# Substitutions in a minibinder against a LURP-one-related protein

The target is a LURP-one-related family protein from Colwelliaceae, or possibly one domain of it.

Target sequence: MATFKLKQKFLSITEKFEIKNEQDEIVYLVEGKFFSIGKRFTLFDNKENVLAEIKQKLLSFRPQFHILLNDGSHAQIIKTFLPLFSSRFLVTIDQPGAGARELEITGNFLSHEYSFTENGQVLAQVSKEMFSFRDTYGLEVHDESLNEIIVSLLIVIDAIHHGNDKN

Starting binder, 83 residues: ESPEGFYKRLNKENGLSGFAAYKVKKILKEYENNENAKGYISKEERIEIFEEFKEEVEDFPATEKEREILRQAFDFVIEKIKQ

Backbone model:
Amino acid sequence: MATFKLKQKFLSITEKFEIKNEQDEIVYLVEGKFFSIGKRFTLFDNKENVLAEIKQKLLSFRPQFHILLNDGSHAQIIKTFLPLFSSRFLVTIDQPGAGARELEITGNFLSHEYSFTENGQVLAQVSKEMFSFRDTYGLEVHDESLNEIIVSLLIVIDAIHHGNDKN
Amino acid sequence: ESPEGFYKRLNKENGLSGFAAYKVKKILKEYENNENAKGYISKEERIEIFEEFKEEVEDFPATEKEREILRQAFDFVIEKIKQ
Repeated sequence: MATFKLKQKFLSITEKFEIKNEQDEIVYLVEGKFFSIGKRFTLFDNKENVLAEIKQKLLSFRPQFHILLNDGSHAQIIKTFLPLFSSRFLVTIDQPGAGARELEITGNFLSHEYSFTENGQVLAQVSKEMFSFRDTYGLEVHDESLNEIIVSLLIVIDAIHHGNDKN
Repeated sequence: ESPEGFYKRLNKENGLSGFAAYKVKKILKEYENNENAKGYISKEERIEIFEEFKEEVEDFPATEKEREILRQAFDFVIEKIKQ
């Protein structure tokens, strides 16, 4: 199990921000290209090697991002709307030489209280209750082989809910 | 030719309605956003981004007429950025 710390409101024009572990060590760097032409992010390790490219689709009817990981894996994440003033994200992951996986992300995205599930199993959880700092929230990833995928999905969710342009 | 002029001409030539009209307006809005990114994102990178958006047209669930309309809108924007 891995635990990460993130600042709320990491979306800005100047767009490098850091993801740290519990020991305050930088684990990932994120670069956003945010002047408004479909959101794009690059995820790096702490040595600035590219781990993932995250790109918003322009023409989709629902908010949708594609994620390409450096191992050739692809993920798609789509926001759906539920009738009772709630929403969820549906995720597909396609890995070379492996079967497809489907994840669901549910909870309260504006308050940073949500979980990632696959077939009813919780794979990761986001919460403000993990840390005492007012502008910080935590991510716990239960299967560390999914760290980069889950971190990329978190970036997308934050981009959709805390970005400066909502259609 | 301005984006507004282009839109009027495209509508006159093709009869824009429904989703095609909405998507053309969205493409032109993204062009305006792209112009605001001058000085932060290179011209070459801004063109590449729109070329990637244009690739979405081929997988978009639309009529062939609608796809052709969208291709024209992307071509207009890409040429404007190149100038």

The site spans two target loops, one carrying Phe34, Ser36 and Ile37 and the other running from Lys57 to Phe61, along with strand residues Arg40, Lys55 and Gln56. All structures and binding changes here come from a model's predictions and are not measured.

Each variant makes two substitutions in the current lead, the best binder so far, and is compared with it. The starting binder is the first lead.

## p.Asn33His + p.Glu56Asn

Q: Binder Asn33 in helix 2 grazes target Phe35 and Ile37. Binder Glu56 in helix 3 lies against target Lys57 to Leu59, hydrogen bonding to the backbone of Leu58 and Leu59. What does replacing both do?

A: Predicted affinity is lower, and the lead stays. The model finds no reliable pose. Asparagine may be too short to reach the backbone as Glu56 does.

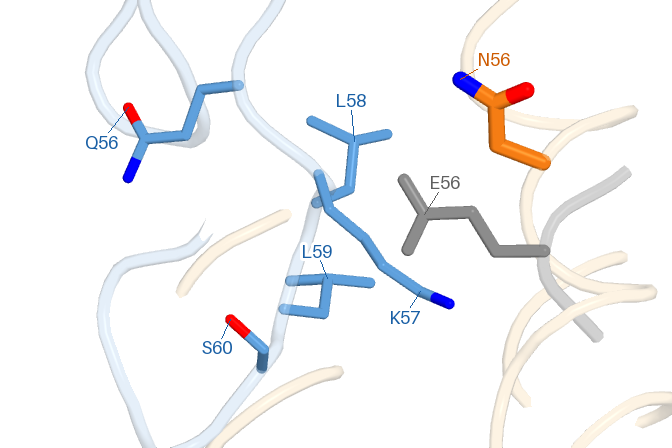
Binder p.Glu56Asn, with the old side chain gray and the new one orange, beside target Gln56 to Ser60 in blue. These views use one predicted model apiece and draw its polar contacts as dashes; the text counts only contacts that most of the models share.

## p.Lys23Phe + p.Phe60Val

Q: Binder Lys23 in helix 2 and loop residue Phe60 both touch target Leu59 and Phe61, and the lysine hydrogen bonds to the target backbone at Leu59 and Ser60. How does this variant fare?

A: It is a far better predicted binder and becomes the current lead. Phe23 rests on target Leu59, Ser60 and Phe61, while Val60 makes no consistent contact. Binder Tyr22 now meets target Phe61, and binder Lys26 bonds to the backbone of target Ser60. An aromatic ring plausibly suits this greasy loop better than a charge, though either substitution could contribute.

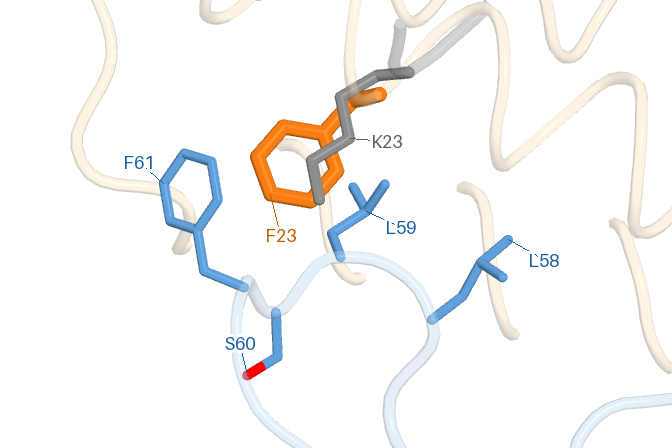
Binder p.Lys23Phe beside target Leu58 to Phe61.

## p.Glu45Leu + p.Val57Phe

Q: In helix 3, binder Glu45 forms a salt bridge with target Lys33, and binder Val57 brushes target Leu59. What follows from these substitutions?

A: They are predicted to impair binding severely and are dropped. No dependable complex emerges. Phenylalanine may crowd the space near target Leu59.

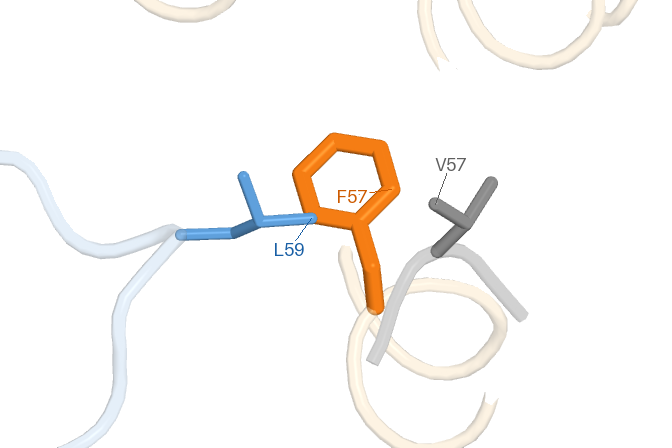
Binder p.Val57Phe near target Leu59, overlaid on the lead's pose.

## p.Phe19Leu + p.Glu30Asn

Q: Along helix 2, binder Phe19 contacts target Phe61, and binder Glu30 contacts target Ile37 and Leu58. What happens with smaller side chains?

A: Predicted affinity is higher, and both substitutions carry forward. Leu19 and Asn30 keep those contacts, and Asn30 adds a hydrogen bond to the backbone of target Ile37. Binder Ile41, Glu45 and Ile49 pick up target Phe34, while binder Tyr40 leaves target Phe35. A neutral amide may fit better between hydrophobic residues, but its effect is not isolated.

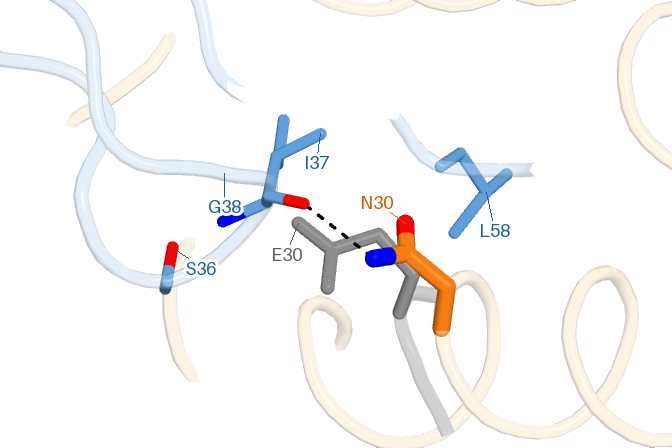
Binder p.Glu30Asn with target Ser36, Ile37, Gly38 and Leu58.

## p.Arg46Phe + p.Phe53Ser

Q: From helix 3, binder Arg46 skims target Ile37, while binder Phe53 sits against target Ile37 and Leu58. What if the ring moves from position 53 to 46?

A: By the model, this variant is much less likely to bind, so the lead stands. Its placement is uncertain. Serine probably leaves a hydrophobic gap that the new ring cannot fill.

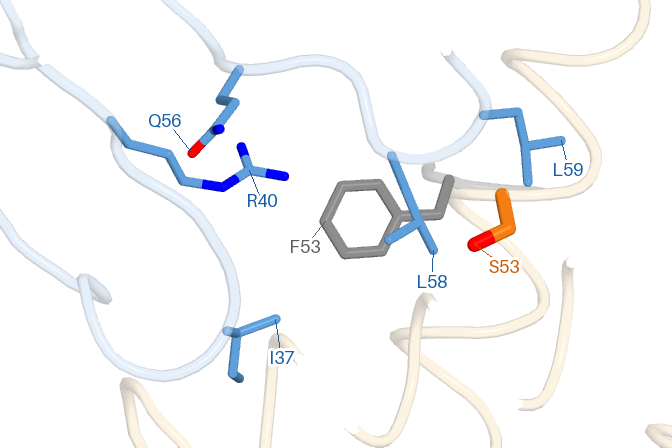
Binder p.Phe53Ser on the lead's pose, near target Ile37, Arg40 and Leu58.

## p.Val60Asp + p.Phe74Ile

Q: In the current lead, binder Val60 reaches target Leu59, and binder Phe74 in helix 4 meets target Leu58 and Leu59. How do the replacements compare?

A: They are expected to reduce affinity sharply and are not kept. The model cannot place the binder with confidence. A charge beside target Leu59 and a smaller residue at binder position 74 could each disrupt packing.

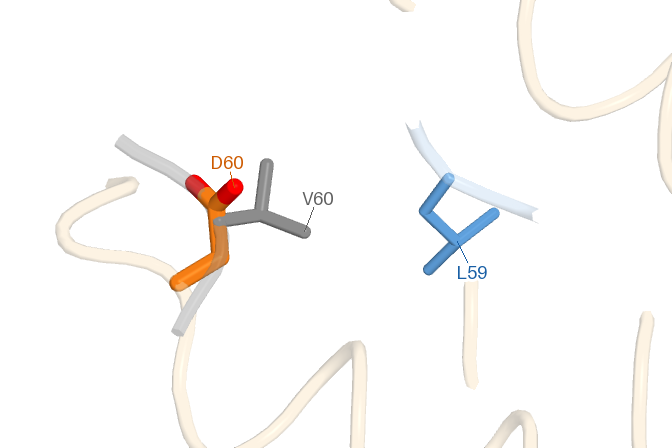
Binder p.Val60Asp near target Leu59, overlaid on the lead's pose.

## p.Leu19Gln + p.Glu56Ile

Q: Binder Leu19 touches target Phe61, and binder Glu56 holds the backbone of target Leu58 and Leu59. What if the first turns polar and the second nonpolar?

A: The result is a far poorer predicted binder and is set aside. No clear pose appears. Isoleucine's side chain cannot hydrogen bond, and glutamine is probably a poorer partner for an aromatic ring.

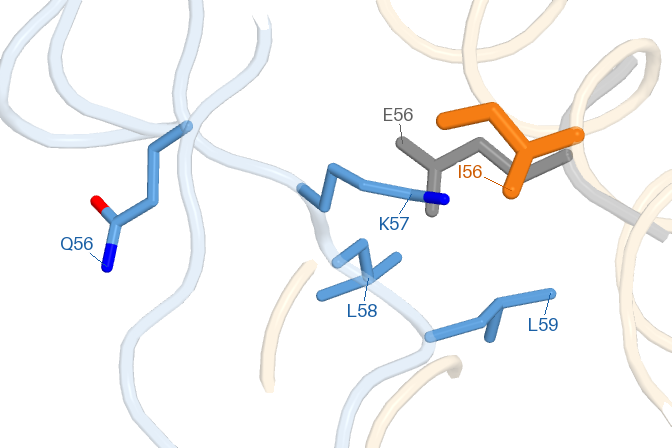
Binder p.Glu56Ile on the lead's pose, beside target Gln56 to Leu59.

## p.Phe23Leu + p.Glu45Phe

Q: Binder Phe23 covers target Leu59 to Phe61, and binder Glu45 leans on target Phe34. What comes of removing one ring and adding another?

A: Predicted affinity is much lower, leaving the lead unchanged. Without a trustworthy pose the cause is unclear, but leucine may cover too little of the loop, or phenylalanine may be too bulky at binder position 45.

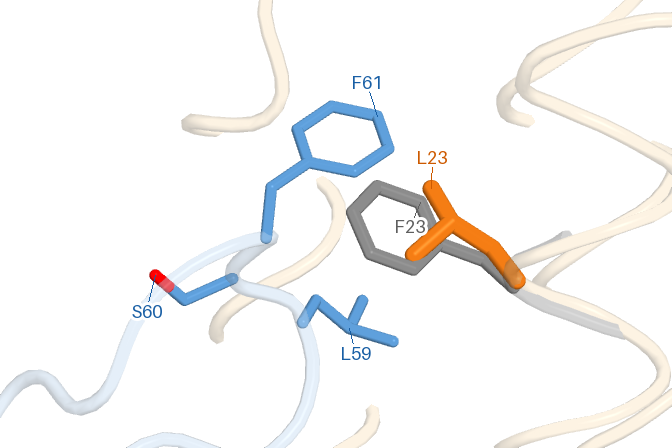
Binder p.Phe23Leu on the lead's pose, with target Leu59 to Phe61.

## p.Asn34Ala + p.Phe53Leu

Q: Binder Asn34 in helix 2 and Phe53 both contact target Ile37, and the ring also reaches target Leu58. What does trimming them do?

A: It is predicted to impair binding greatly, so neither substitution stays. Ala34 still touches target Ile37, but Leu53 keeps only target Leu58. Binder Asn30 loses its backbone bond, and binder Ile41 and Glu45 trade target Phe34 for Ser36 and Lys33, respectively. The ring may help seat this target loop.

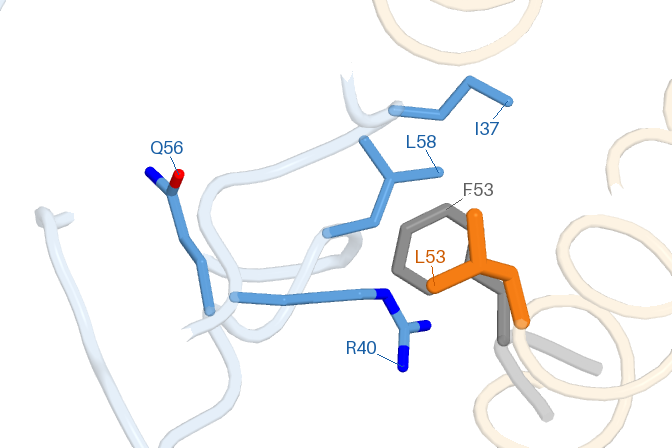
Binder p.Phe53Leu among target Ile37, Arg40, Gln56 and Leu58.

## p.Tyr22Ile + p.Lys26Gln

Q: In helix 2, binder Tyr22 contacts target Phe61, while binder Lys26 touches target Leu58 and bonds to the backbone of Leu58 and Ser60. How does this pair rank?

A: The variant is a poorer predicted binder, and the lead holds. Ile22 retains its contact, but Gln26 only grazes the loop, and some packing on target Phe34 and Ile37 disappears. Binder Glu45 regains its salt bridge with target Lys33. Lysine's long reach to backbone carbonyls is probably missed.

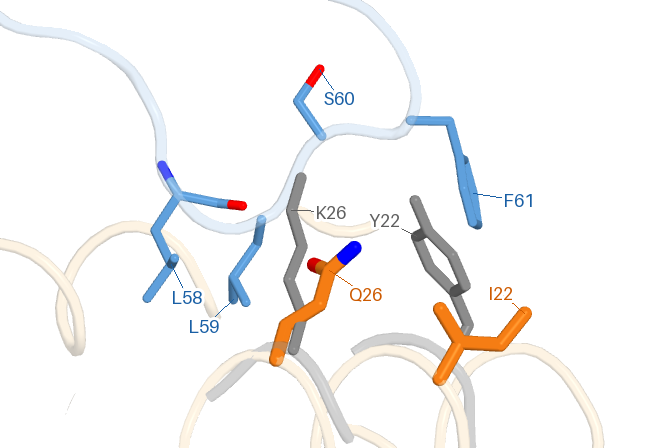
Binder p.Tyr22Ile + p.Lys26Gln beside target Leu58 to Phe61.

## p.Asn34Ser + p.Glu45Ile

Q: Binder Asn34 lies against target Ile37, and binder Glu45 against target Phe34. What do serine and isoleucine bring?

A: They are expected to enhance affinity, making this variant the current lead. Both keep the same partners, so the contacts alone do not explain the gain. Isoleucine may offer the target's ring a more compatible surface than a charged residue does.

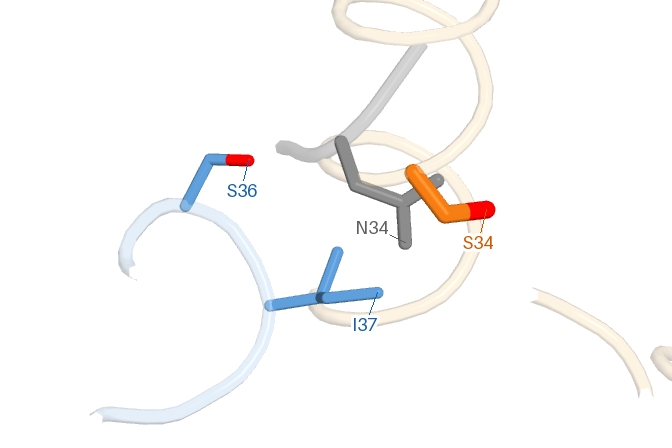
Binder p.Asn34Ser next to target Ser36 and Ile37.

## p.Gly18Phe + p.Asn30Glu

Q: Binder loop residue Gly18 has no regular target partner, while binder Asn30 touches target Ile37 and Leu58 and bonds to the former's backbone. What happens when both grow?

A: The model rates binding as less likely, and the variant is dropped. Phe18 scarcely reaches target Phe61. Glu30 keeps the packing but bonds to the backbone of target Gly38 instead, and binder Arg46 and Phe50 meet target Ile37. A charge amid hydrophobic residues may outweigh the added contacts.

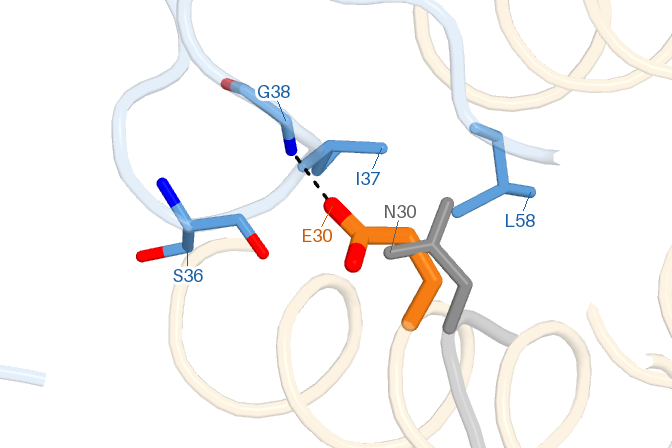
Binder p.Asn30Glu with target Ser36 to Gly38 and Leu58.

## p.Asn33Ser + p.Glu56Leu

Q: Binder Asn33 now hydrogen bonds to the target backbone at Ser36, as binder Glu56 does at Leu58 and Leu59. What is the effect of replacing them?

A: Predicted affinity is far lower, so the lead remains. The model settles on no convincing arrangement. As with isoleucine, leucine at position 56 cannot make the side-chain hydrogen bonds that likely anchor the loop.

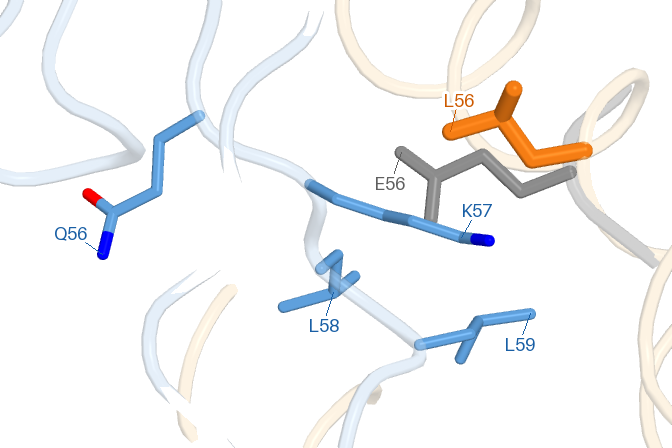
Binder p.Glu56Leu overlaid on the lead's pose, near target Gln56 to Leu59.

## p.Glu52Asp + p.Phe74Leu

Q: Binder Glu52 in helix 3 forms salt bridges with target Arg40 and Lys55, and binder Phe74 supports target Leu58 and Leu59. How do smaller residues of similar chemistry perform?

A: They are expected to reduce affinity and are not retained. Asp52 preserves the salt bridges, whereas Leu74 only brushes target Leu59, which binder Val57 now contacts. Lost packing is a plausible cause, although the shorter acid may also matter.

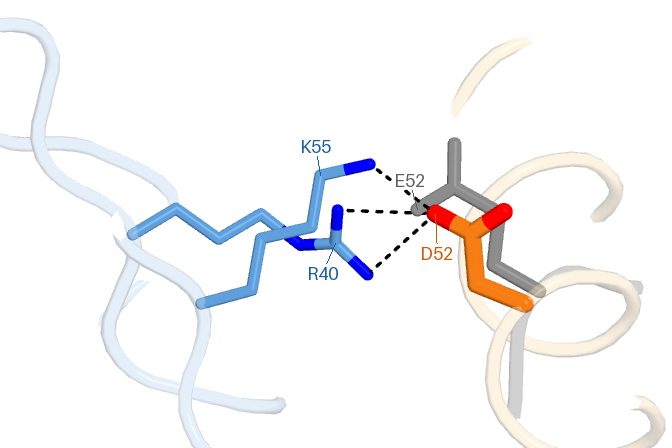
Binder p.Glu52Asp facing target Arg40 and Lys55.

## p.Phe23Tyr + p.Glu56Tyr

Q: Together, binder Phe23 and Glu56 contact the target loop from Lys57 to Phe61. What does tyrosine do in both places?

A: This variant is a much poorer predicted binder and is discarded. It adopts a different pose, with both tyrosines on target Phe35 and Tyr23 bonded to the backbone of target Ser36. The added hydroxyl or bulk may keep the original loop from fitting.

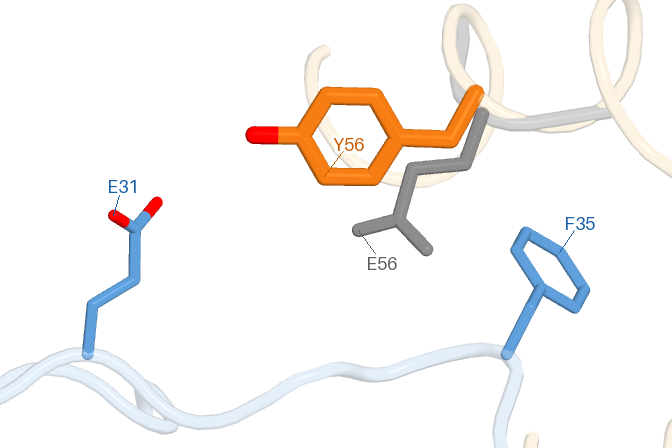
Binder p.Glu56Tyr near target Glu31 and Phe35, with the lead overlaid on the variant's pose.

## p.Ile27Leu + p.Ile41Met

Q: Binder Ile27 in helix 2 touches target Leu59, and binder loop residue Ile41 touches target Phe34 and Ile37. What if they stay hydrophobic but change shape?

A: Predicted affinity is lower, and both isoleucines stay. Met41 keeps its partners, but Leu27 merely skims target Leu58. Target Leu59 also exchanges binder Val60 for Val57. Isoleucine's branching may fit position 27 more snugly.

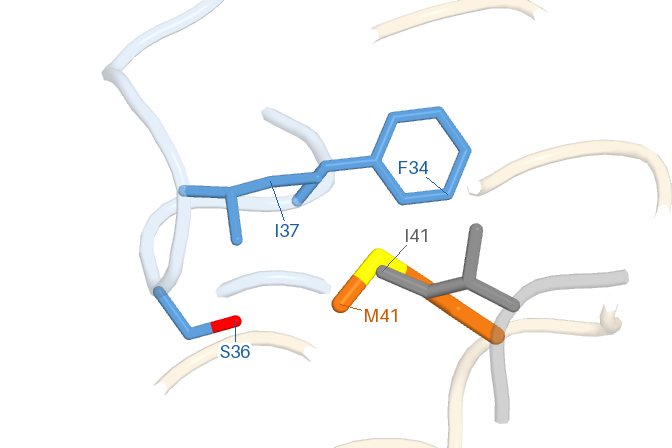
Binder p.Ile41Met beside target Phe34, Ser36 and Ile37.

## p.Phe23Leu + p.Asn30Glu

Q: Binder Phe23 spans target Leu59 to Phe61, and binder Asn30 bonds to the backbone of target Ile37. How do these two substitutions behave together?

A: They are predicted to impair binding heavily, and the lead is kept. Leu23 contacts only target Leu59. Glu30 again bonds to the backbone of target Gly38, and binder Arg46 meets target Ile37. Both variants with Leu23 fall far behind, suggesting that the ring's broad coverage matters.

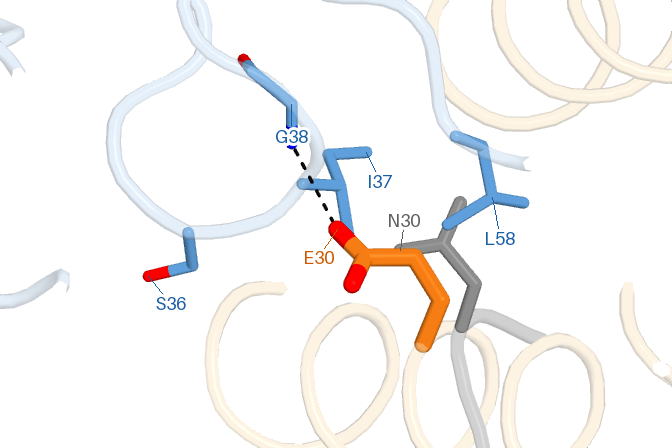
Binder p.Asn30Glu near target Ile37, Gly38 and Leu58.

## p.Glu56Phe + p.Val57Asp

Q: Binder Glu56 bonds to the backbone of target Leu58 and Leu59, and binder Val57 lightly touches the latter. What if a ring takes position 56 and an acid sits next door?

A: Binding is far less likely, by the model, and the variant is not kept. No credible pose results. Aspartate at position 57 probably cannot stand in for Glu56, and it may bury a charge.

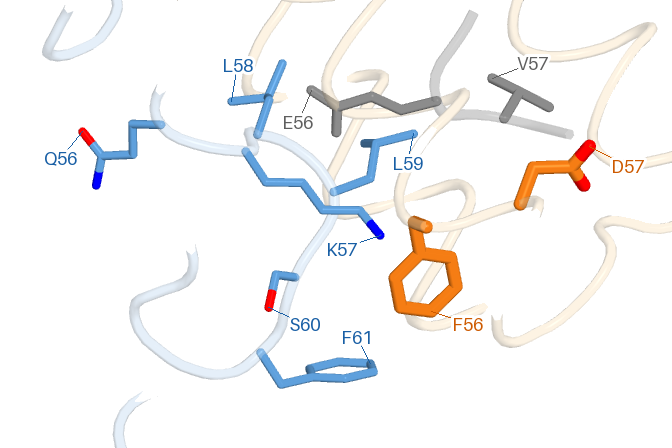
Binder p.Glu56Phe + p.Val57Asp on the lead's pose, with target Gln56 to Phe61.

## The resulting design

The best design carries p.Phe19Leu + p.Lys23Phe + p.Glu30Asn + p.Asn34Ser + p.Glu45Ile + p.Phe60Val. Its predicted affinity is far higher than the starting binder's, and its interface is modelled with confidence.

Final sequence: ESPEGFYKRLNKENGLSGLAAYFVKKILKNYENSENAKGYISKEIRIEIFEEFKEEVEDVPATEKEREILRQAFDFVIEKIKQ

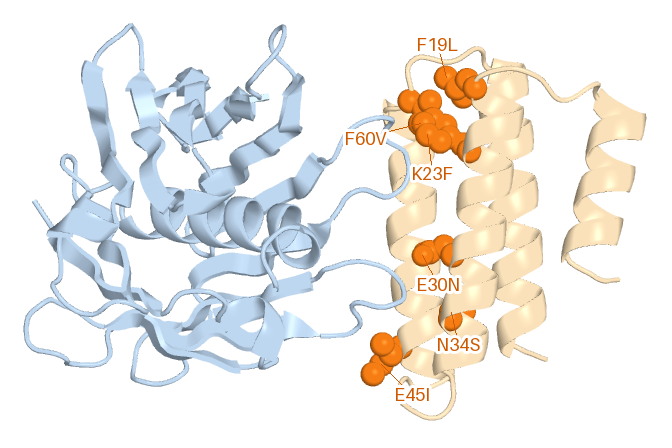
The whole final complex, with the target pale blue, the binder pale orange and side chains that differ from the start as orange spheres.

## What this target wants from a binder

Because substitutions come in pairs, individual roles are inferred. The predictions favor enclosing target Leu58, Leu59 and Phe61 with phenylalanines at binder positions 23, 53 and 74, supported by Leu19, Tyr22, Ile27 and Val60. They also favor long polar side chains, binder Lys26 and Glu56, that reach that loop's backbone. Every variant replacing Glu56 is a poorer predicted binder.

At target Phe34 to Ile37, the model prefers hydrophobic packing from binder Ile41, Ile45 and Ile49, a small Ser34, and neutral hydrogen bonds from Asn30 and Asn33. An acid at binder position 52 complements target Arg40 and Lys55.

The predictions argue against shrinking the binder's three interface phenylalanines, putting hydrophobic or aromatic residues at position 56, adding bulk at 57, or placing acids at 30, 57 or 60.